# Shaping a minibinder against a Bacillales glycosyl transferase

The surface that the binder covered on this Bacillales glycosyl transferase combined a hydrophobic helical patch, a loop bearing phenylalanine and proline, and a polar region rich in amides and charged groups. The binder, a protein of three helices, laid its second helix across this surface, with the first and third on the flanks.

Target sequence: MSLPIVFIHRTAEEHVGLCMQQAKYSNPSSRVILIGSPENKYLSTGNTEHFLLSHFYQSAQAFSHVYKHSTSNTYEYNLFCFQRWFILRDFMRNQGIERCCYLDSDVMLFTDISKRYNEEFDDFTFEYTWTTVCDLEKLNQFCDYATKFFRDPLHYETLLQFAKEIGDVPISDMVLFILFHNYALRRKATYGIVANGFFDHNLNCPFAPSCPQADSQDGKKQIYQKAGALFCKITGTTDYLPAHSLHFQGHAKAYIPFFGSQAIPNTDDFMFFDYATCKWVHAEP

Starting binder sequence: SVQEFLNKIREEVKKSGNEFLEVLLDILLIQIYDQFEFNDPEDPEFQKWILKKLDRFAKFLQKFQ

Computed backbone of the complex, before any changes:
Amino acid sequence: MSLPIVFIHRTAEEHVGLCMQQAKYSNPSSRVILIGSPENKYLSTGNTEHFLLSHFYQSAQAFSHVYKHSTSNTYEYNLFCFQRWFILRDFMRNQGIERCCYLDSDVMLFTDISKRYNEEFDDFTFEYTWTTVCDLEKLNQFCDYATKFFRDPLHYETLLQFAKEIGDVPISDMVLFILFHNYALRRKATYGIVANGFFDHNLNCPFAPSCPQADSQDGKKQIYQKAGALFCKITGTTDYLPAHSLHFQGHAKAYIPFFGSQAIPNTDDFMFFDYATCKWVHAEP
Amino acid sequence: SVQEFLNKIREEVKKSGNEFLEVLLDILLIQIYDQFEFNDPEDPEFQKWILKKLDRFAKFLQKFQ
């Protein structure tokens, strides 16, 4: 059975549709699903599906009663970041889905995730939130973990105090993913590298937080192509790793249209994407 | 540079053998990278903001000597 690919997004933005189309292109046997709003139903075209977020909101609403806001981001923004995991869990239960791939709505997926399912992924694979491959059972454990974290004032207040000492770092769902994956489940951090390739953290970040640095141009990861496949080059080496997915955060969203599989040159020429001209140009090896 | 300073901090955390400090550094870096949603990574003022956050973490590390 192929692995469902799920996006959660509330607003009507064209890049969401492009990311869904790319996911379907690379995963033709997978369900590609947007859990969204009435306003963005039109983004689900062809062989993609749309469900209303409001139908899976009950436990997410309950979580809001224990959530404690501590970030400079808006209450609604940071709360929703946590609520996504409750919405996803409730959706999976409703649909009888035991395992899925979740993608942020600005992630382009270039690999068939179902072919990687039994080789490289675990029941809760990533410590970061932009790409998540997880079983329903482990996602439910994460939801319980997040609820207990905010209910226990000693643990919450202790972490908040440390965050303030090191620069007012907000308590977000990414923080709890790291704590859950690395410490509650006692798993080694992946840093987004699985199956000898990048499930990219952030295109805008040439230096990954704790993993090998990729080459960059103008503050963005330099992306190479050969024969329709995408690669990142490891800085200071001759090693190129496949880009299994790319995360086009913030201003990088503008580049999504140039990375669709139909827009990538499918030639044996070795090329890189030039962000200044928005064109694929020849690279010298 | 931001990268050079970060590399020094990573080495100090690794030498400590303290997994809690590794988690705290990861948390700091992820939160900084979340701000790329709203900021240009080539903006000198944003780079100064990043360096300030890293400097505070480096000073925090001194408390574990």

All structures and effects on binding described here came from computation, not measurement. Each mutant was made from the best design so far, the incumbent, and compared with it. Residues numbered up to 65 belong to the binder, and all higher numbers to the target.

## 1. Glu37Lys and Glu42Lys

Glu37, in helix 2, lay against the target's Gln249, hydrogen-bonded to the Gly250 backbone and formed a salt bridge with Lys253, although it also sat near acidic Asp106. Glu42, in a loop, only grazed Asp218. The thing to know about this pair is that it weakened the predicted interaction, so it was dropped. The mutant could not be placed reliably on the target. Repulsion between Lys37 and Lys253 was a plausible cause, but neither swap was tested alone.

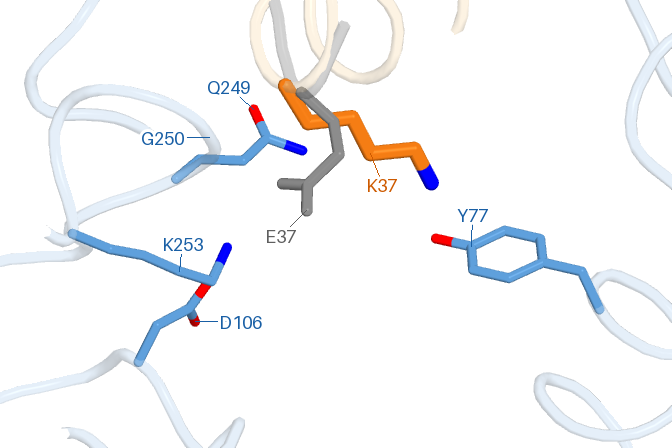
Glu37Lys, overlaid on the earlier design's pose, with the old side chain gray, the new one orange, and target residues including Asp106, Gln249 and Lys253 blue. Here and below, any dashes link polar atoms that lie close in one sampled model; the text counts only contacts that most of the models share.

## 2. Leu6Phe and Gln62Lys

Leu6, in helix 1, rested on the target's Phe207, while Gln62, in helix 3, had no lasting contact. Of note, predicted binding stayed about the same, and the starting design remained the incumbent. Phe6 lay on Pro209 instead, and Arg10 and Val23 lost contacts. The larger ring apparently moved the packing without improving it.

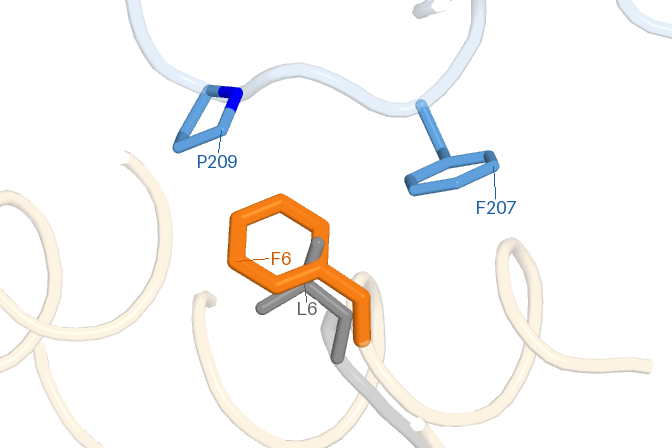
Leu6Phe beside the target's Phe207 and Pro209.

## 3. Val23Thr and Gln31His

In helix 2, Val23 touched the target's Tyr183. Gln31 lay against Val169 and Pro170, with hydrogen bonds to Ser172 and the Pro170 backbone. With these swaps, affinity was expected to increase, and the mutant became the incumbent.

Thr23 kept the Tyr183 contact and added a hydrogen bond to Asn182, as suits a residue with valine's shape and a hydroxyl group. His31 kept the packing but not the hydrogen bonds, and the binder's Arg56 gained a salt bridge with Asp168. Either swap could have supplied the benefit.

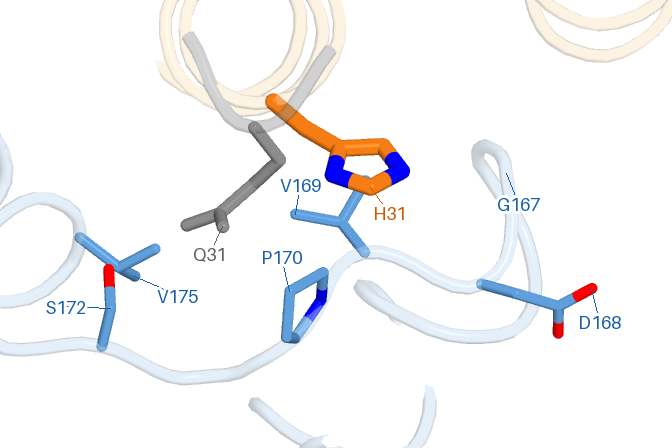
Gln31His near the target's Val169, Pro170 and Ser172.

## 4. His31Met

The newly installed His31 sat against the target's Val169 and Pro170. The main finding for methionine was a weaker modelled interaction, so histidine stayed. Met31 touched the same pair, while elsewhere Leu24 lost Ile166 and Arg10 gained a bond to the Phe207 backbone. A flat ring may have suited this loop better than a flexible chain.

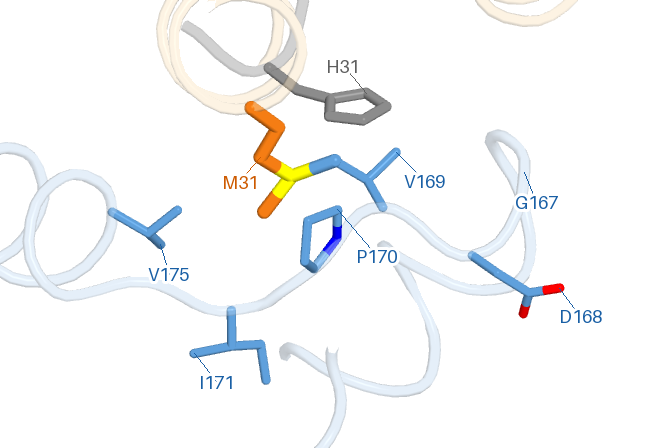
His31Met beside the target's Val169 and Pro170.

## 5. Arg56Tyr

Arg56, in helix 3, bonded to the backbone of the target's Lys164, touched Gly167 and paired with Asp168. Computed binding held roughly steady, and arginine was retained. Tyr56 lay along Glu165, Ile166 and Gly167, suggesting that ring packing made up for the lost polar contacts.

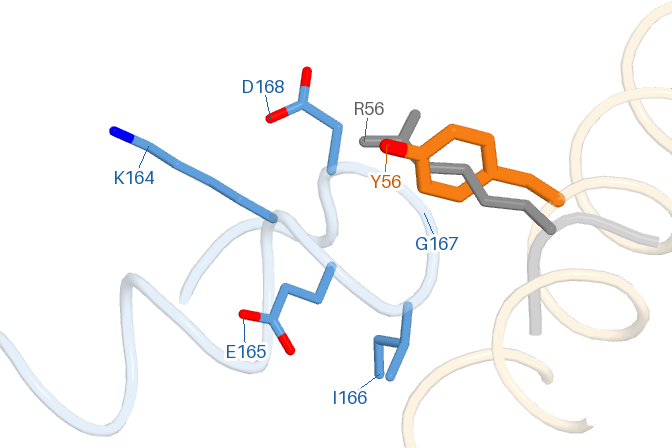
Arg56Tyr along the target segment from Lys164 to Asp168.

## 6. Tyr33Gly and Phe60Tyr

Tyr33, in helix 2, covered the target's His201, Cys205 and Pro209, and its backbone bonded to Asn202. Phe60, in helix 3, touched Glu165 and Ile166. With both replaced, affinity was expected to change little, and the incumbent stood.

Gly33 kept only the backbone bond, Tyr60 touched Phe162 and Glu165, and contacts elsewhere rearranged. The ring at position 33 seemed dispensable, although Tyr60 might have masked a loss.

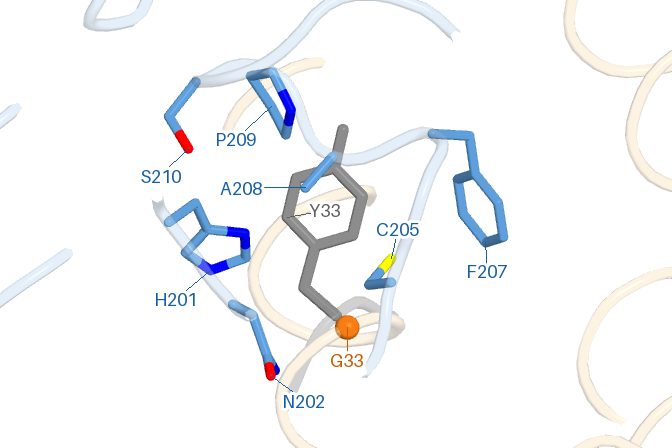
Tyr33Gly near the target's His201, Asn202, Cys205 and Pro209.

## 7. Phe60Met

Phe60, which leaned on the target's Glu165 and Ile166, was next swapped alone. The point to take from this swap is that it left the predicted interaction much as it was, and it was not adopted. Met60 reached the same residues, so an aromatic ring was probably unnecessary here.

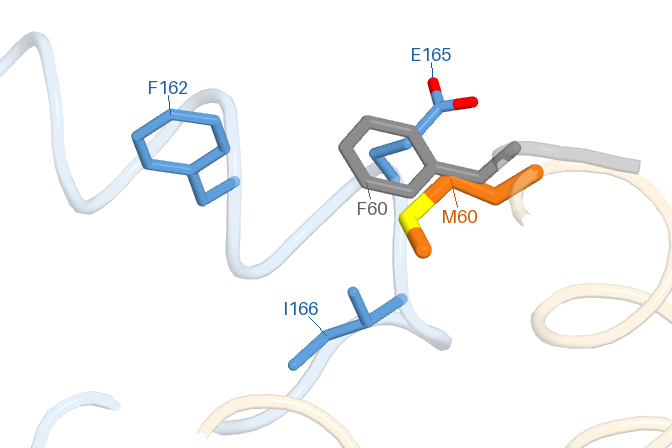
Phe60Met beside the target's Phe162, Glu165 and Ile166.

## 8. Ile27Pro

Ile27, midway along helix 2, nestled against the target's Val175, Ile178 and Leu179. Predicted binding went down, and the mutant was discarded. Pro27 lost Leu179, and the binder shifted, giving up contacts made by Arg10, Phe20 and Leu24 while forming others. Proline lacks the amide hydrogen needed for helical hydrogen bonding and probably distorted the main binding helix.

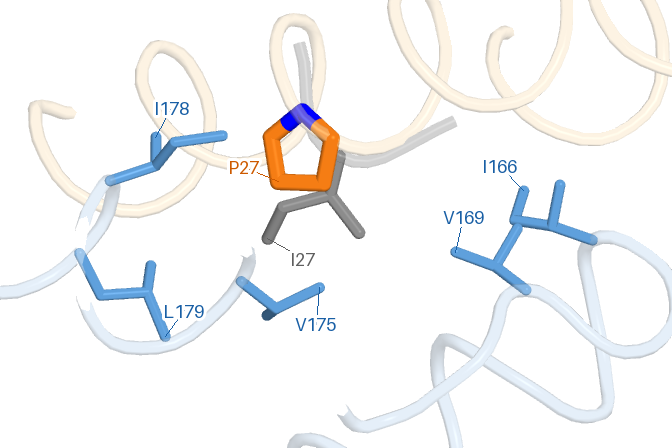
Ile27Pro among the target's Val175, Ile178 and Leu179.

## 9. Glu37Asp and Phe57Leu

In this incumbent, Glu37 touched the target's Gln249, and Phe57, in helix 3, touched Ile166. With both side chains made smaller, affinity was expected to decrease, and neither swap was kept.

Asp37 hydrogen-bonded to Asn202, Asn204 and Gln249, and Leu57 still met Ile166. However, Arg10 and Leu24 lost contacts, and Phe20 moved from Phe162 to Tyr183. The new bonds may have come at the expense of fit elsewhere, or leucine may have filled its space less well.

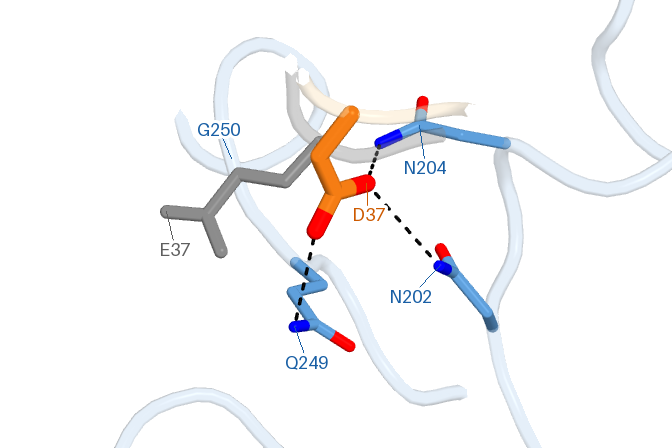
Glu37Asp near the target's Asn202, Asn204 and Gln249.

## 10. Ile27Met

This swap returned to Ile27 and its seat on the target's Val175, Ile178 and Leu179. The thing to know about methionine here is that the modelled interaction hardly changed, so isoleucine stayed. Met27 kept Val175 but otherwise reached Leu159 and Ile166. The patch seemed broad enough to accept another hydrophobic residue, provided it suited a helix.

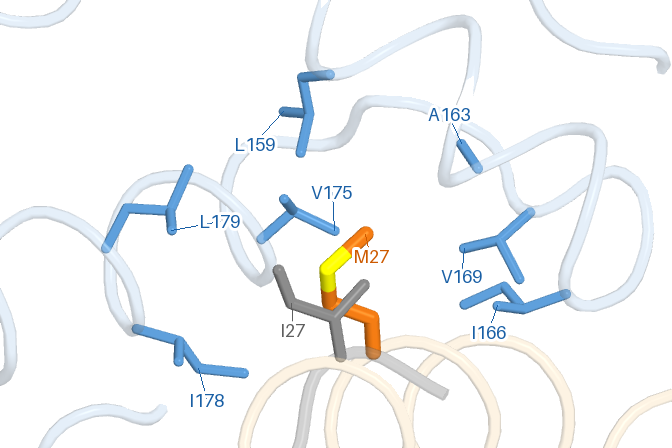
Ile27Met among the target's Leu159, Ile166, Val175, Ile178 and Leu179.

## 11. Tyr33Asn and Asp34Ser

Tyr33 lay across the target's His201, Cys205 and Pro209, with a backbone bond to Asn202, while its neighbor Asp34 just brushed Gln249. Computed binding went up, and both swaps passed into a new incumbent.

Asn33 sat against Asn202 and hydrogen-bonded to it, Ser34 met Met174, and the binder's Pro41 settled on Asn204. Small neutral polar residues may have fitted more closely, and removing a poorly paired charge may have lowered the cost of shedding water. The two contributions were not separated.

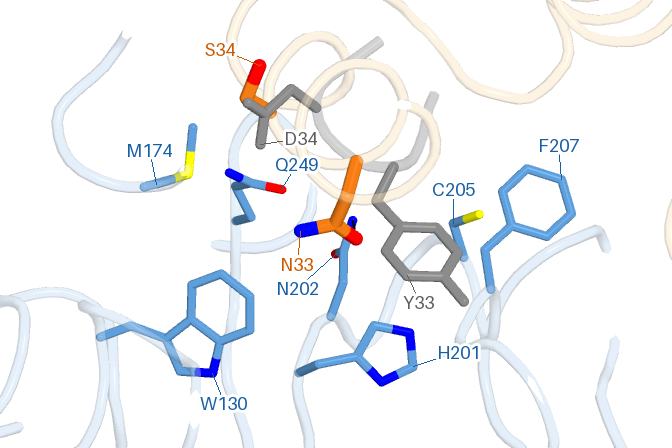
Tyr33Asn and Asp34Ser near the target's Met174, His201, Asn202 and Gln249.

## 12. Gln3Met and Lys53Tyr

Gln3, in helix 1, touched and hydrogen-bonded to the target's Gln213. Lys53, in helix 3, lay on Gly167 and bonded to its backbone. The key result was a weaker predicted interaction, and the pair was set aside.

Met3 spread over Pro206, Phe207 and Gln213, and Tyr53 stayed on Gly167, but both hydrogen bonds disappeared. Ile27, Ser34 and Phe38 also lost contacts, so extra packing at the edge perhaps failed to offset a looser central helix.

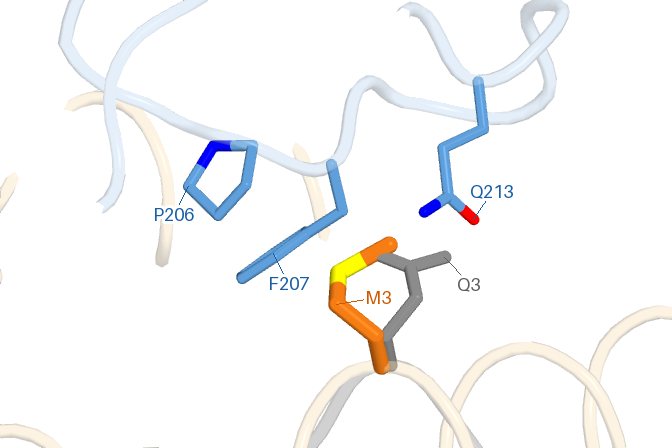
Gln3Met beside the target's Pro206, Phe207 and Gln213.

## 13. Gln3Asn and Asn33Glu

Gln3 and Asn33 hydrogen-bonded to the target's Gln213 and Asn202, respectively. With these swaps, affinity was expected to fall sharply, and the incumbent held.

Asn3 moved onto Phe207, while Glu33 left Asn202 to bond with His201 and touch Cys205. Phe20, Leu24 and Asp26 lost packing, although new bonds to the target's backbone formed elsewhere. Since tyrosine, glycine and asparagine had all been accommodated at position 33, partial burial of a charge was a reasonable suspect, but Asn3 could have shared the blame.

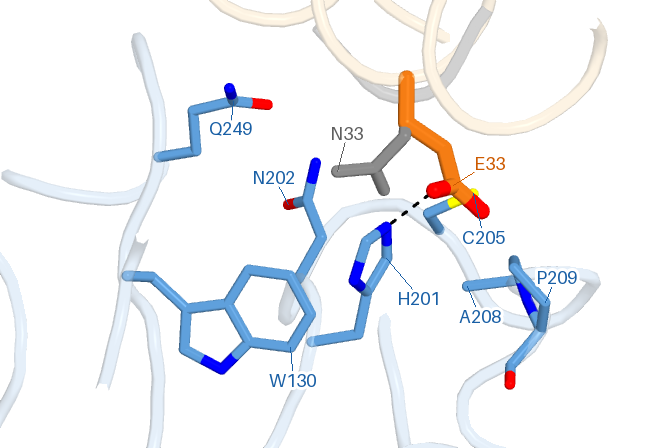
Asn33Glu near the target's His201, Asn202 and Cys205.

## 14. Leu24Trp and His31Tyr

Leu24, in helix 2, touched the target's Phe162 and Ile166, and His31 touched Val169 and Pro170. Of note, modelled binding stayed roughly level, and neither swap was carried forward.

Trp24 added Leu159, Ala163 and Leu179 to leucine's contacts, and Tyr31 kept histidine's partners, consistent with a preference for a ring there. Asp26 lost Ile178, and Arg10 replaced Gln3 at Gln213. Such adjustments may have cancelled any benefit from the added bulk.

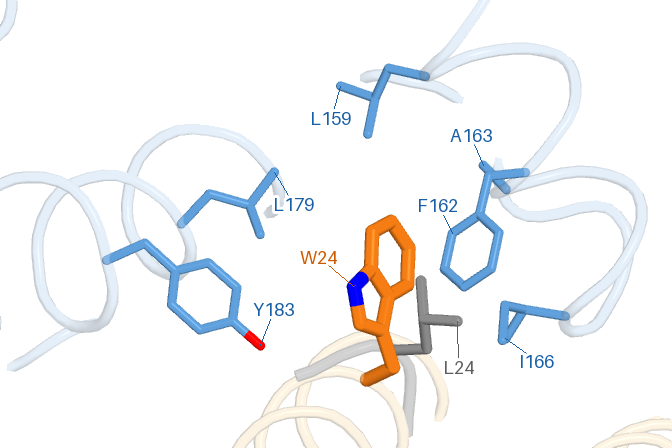
Leu24Trp among the target's Leu159, Phe162, Ala163, Ile166 and Leu179.

## 15. Asp26Glu

Asp26, in helix 2, rested against the target's Ile178. The point about lengthening it is that the predicted interaction was essentially unchanged, so aspartate remained. Glu26 also reached Tyr191 and hydrogen-bonded to Asn182, but pressed against Glu127. Repulsion between the two acids plausibly offset the gains.

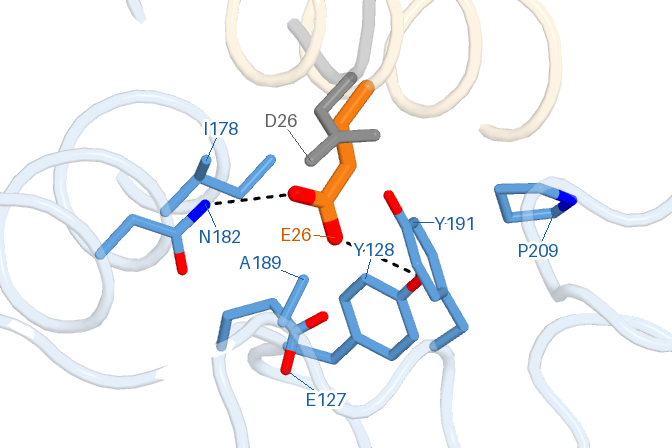
Asp26Glu near the target's Glu127, Ile178, Asn182 and Tyr191.

## 16. Ile50Trp

Ile50, in helix 3, touched the target's Phe207. With tryptophan in its place, affinity was expected to drop, and the swap was rejected. Trp50 also touched Phe207, so the contacts did not explain the decline. Crowding by the large ring was one possibility.

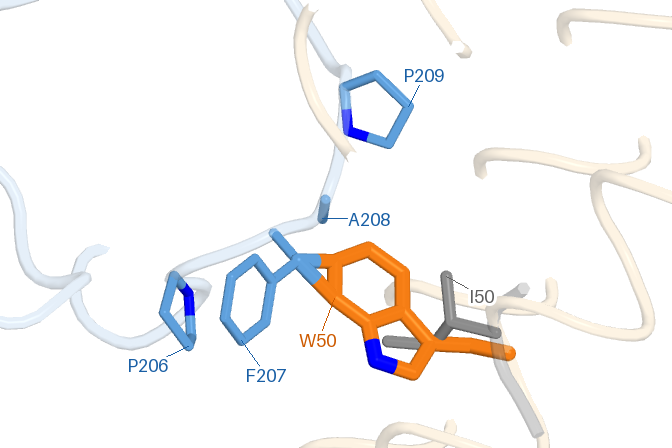
Ile50Trp beside the target loop from Pro206 to Pro209.

## 17. Phe20Asp

Phe20, near the start of helix 2, lay against the target's Phe162. Predicted binding rose, and this mutant became the incumbent. Asp20 gave up that contact and hydrogen-bonded to Tyr183, while Gln3 let go of Gln213. The new bond probably helped, and an acid near a helix's amino end can also stabilize the helix.

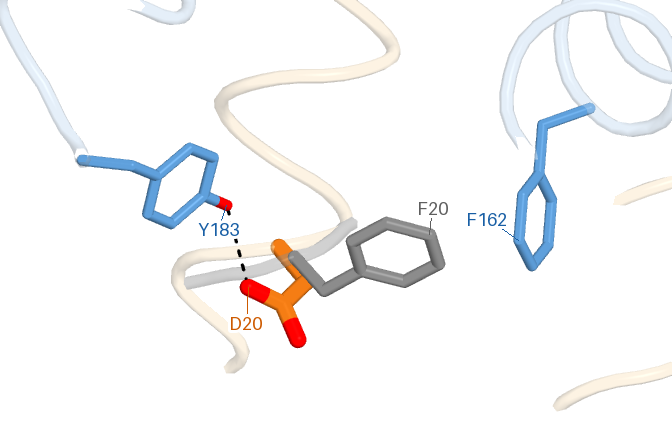
Phe20Asp with the target's Phe162 and Tyr183.

## What this target wants from a binder

The best design overall was mutant 17, carrying Phe20Asp, Val23Thr, Gln31His, Tyr33Asn and Asp34Ser. Its predicted binding was far better than that of the starting design, and its interface was modelled with confidence.

Final binder sequence: SVQEFLNKIREEVKKSGNEDLETLLDILLIHINSQFEFNDPEDPEFQKWILKKLDRFAKFLQKFQ

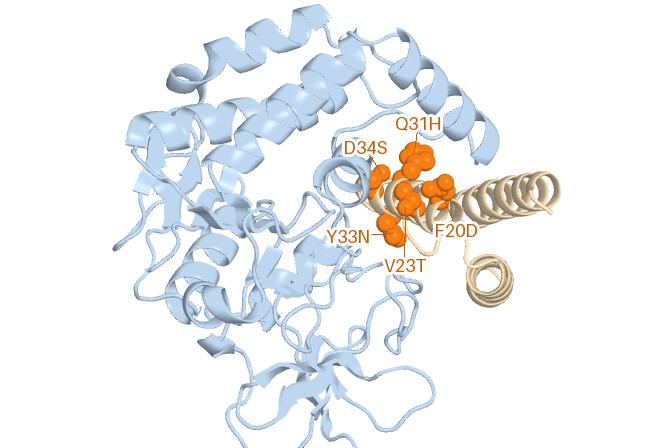
The final complex, with the target pale blue, the binder pale orange, and side chains that differ from the start as orange spheres.

The predictions favored an unbroken second helix with a hydrophobic middle. The binder's Leu24, Ile27 and Ile30 covered the target patch that included Phe162, Ile166, Met174, Val175 and Ile178, supported by Phe57 and Phe60. On the other flank, Val2, Gln3, Leu6 and Ile50 gathered around the target's Phe207. Extra bulk brought no evident gain at positions 6 and 24, while positions 27, 56 and 60 tolerated alternatives that maintained packing.

Around this core, the predictions favored compact polar side chains: aspartate at 20 and threonine at 23 facing the target's Tyr183, a ring such as histidine at 31, and small neutral residues at 33 and 34. Of the adopted swaps, only Phe20Asp was tested alone. Glutamate remained the preferred residue at 37, within reach of the target's Lys253.

The predictions argued against proline at 27, methionine at 31 and tryptophan at 50. Less certainly, because the swaps came in pairs, they also argued against glutamate at 33, against shortening Glu37 or reversing its charge, and against the replacements tried for Gln3, Lys53 and Phe57.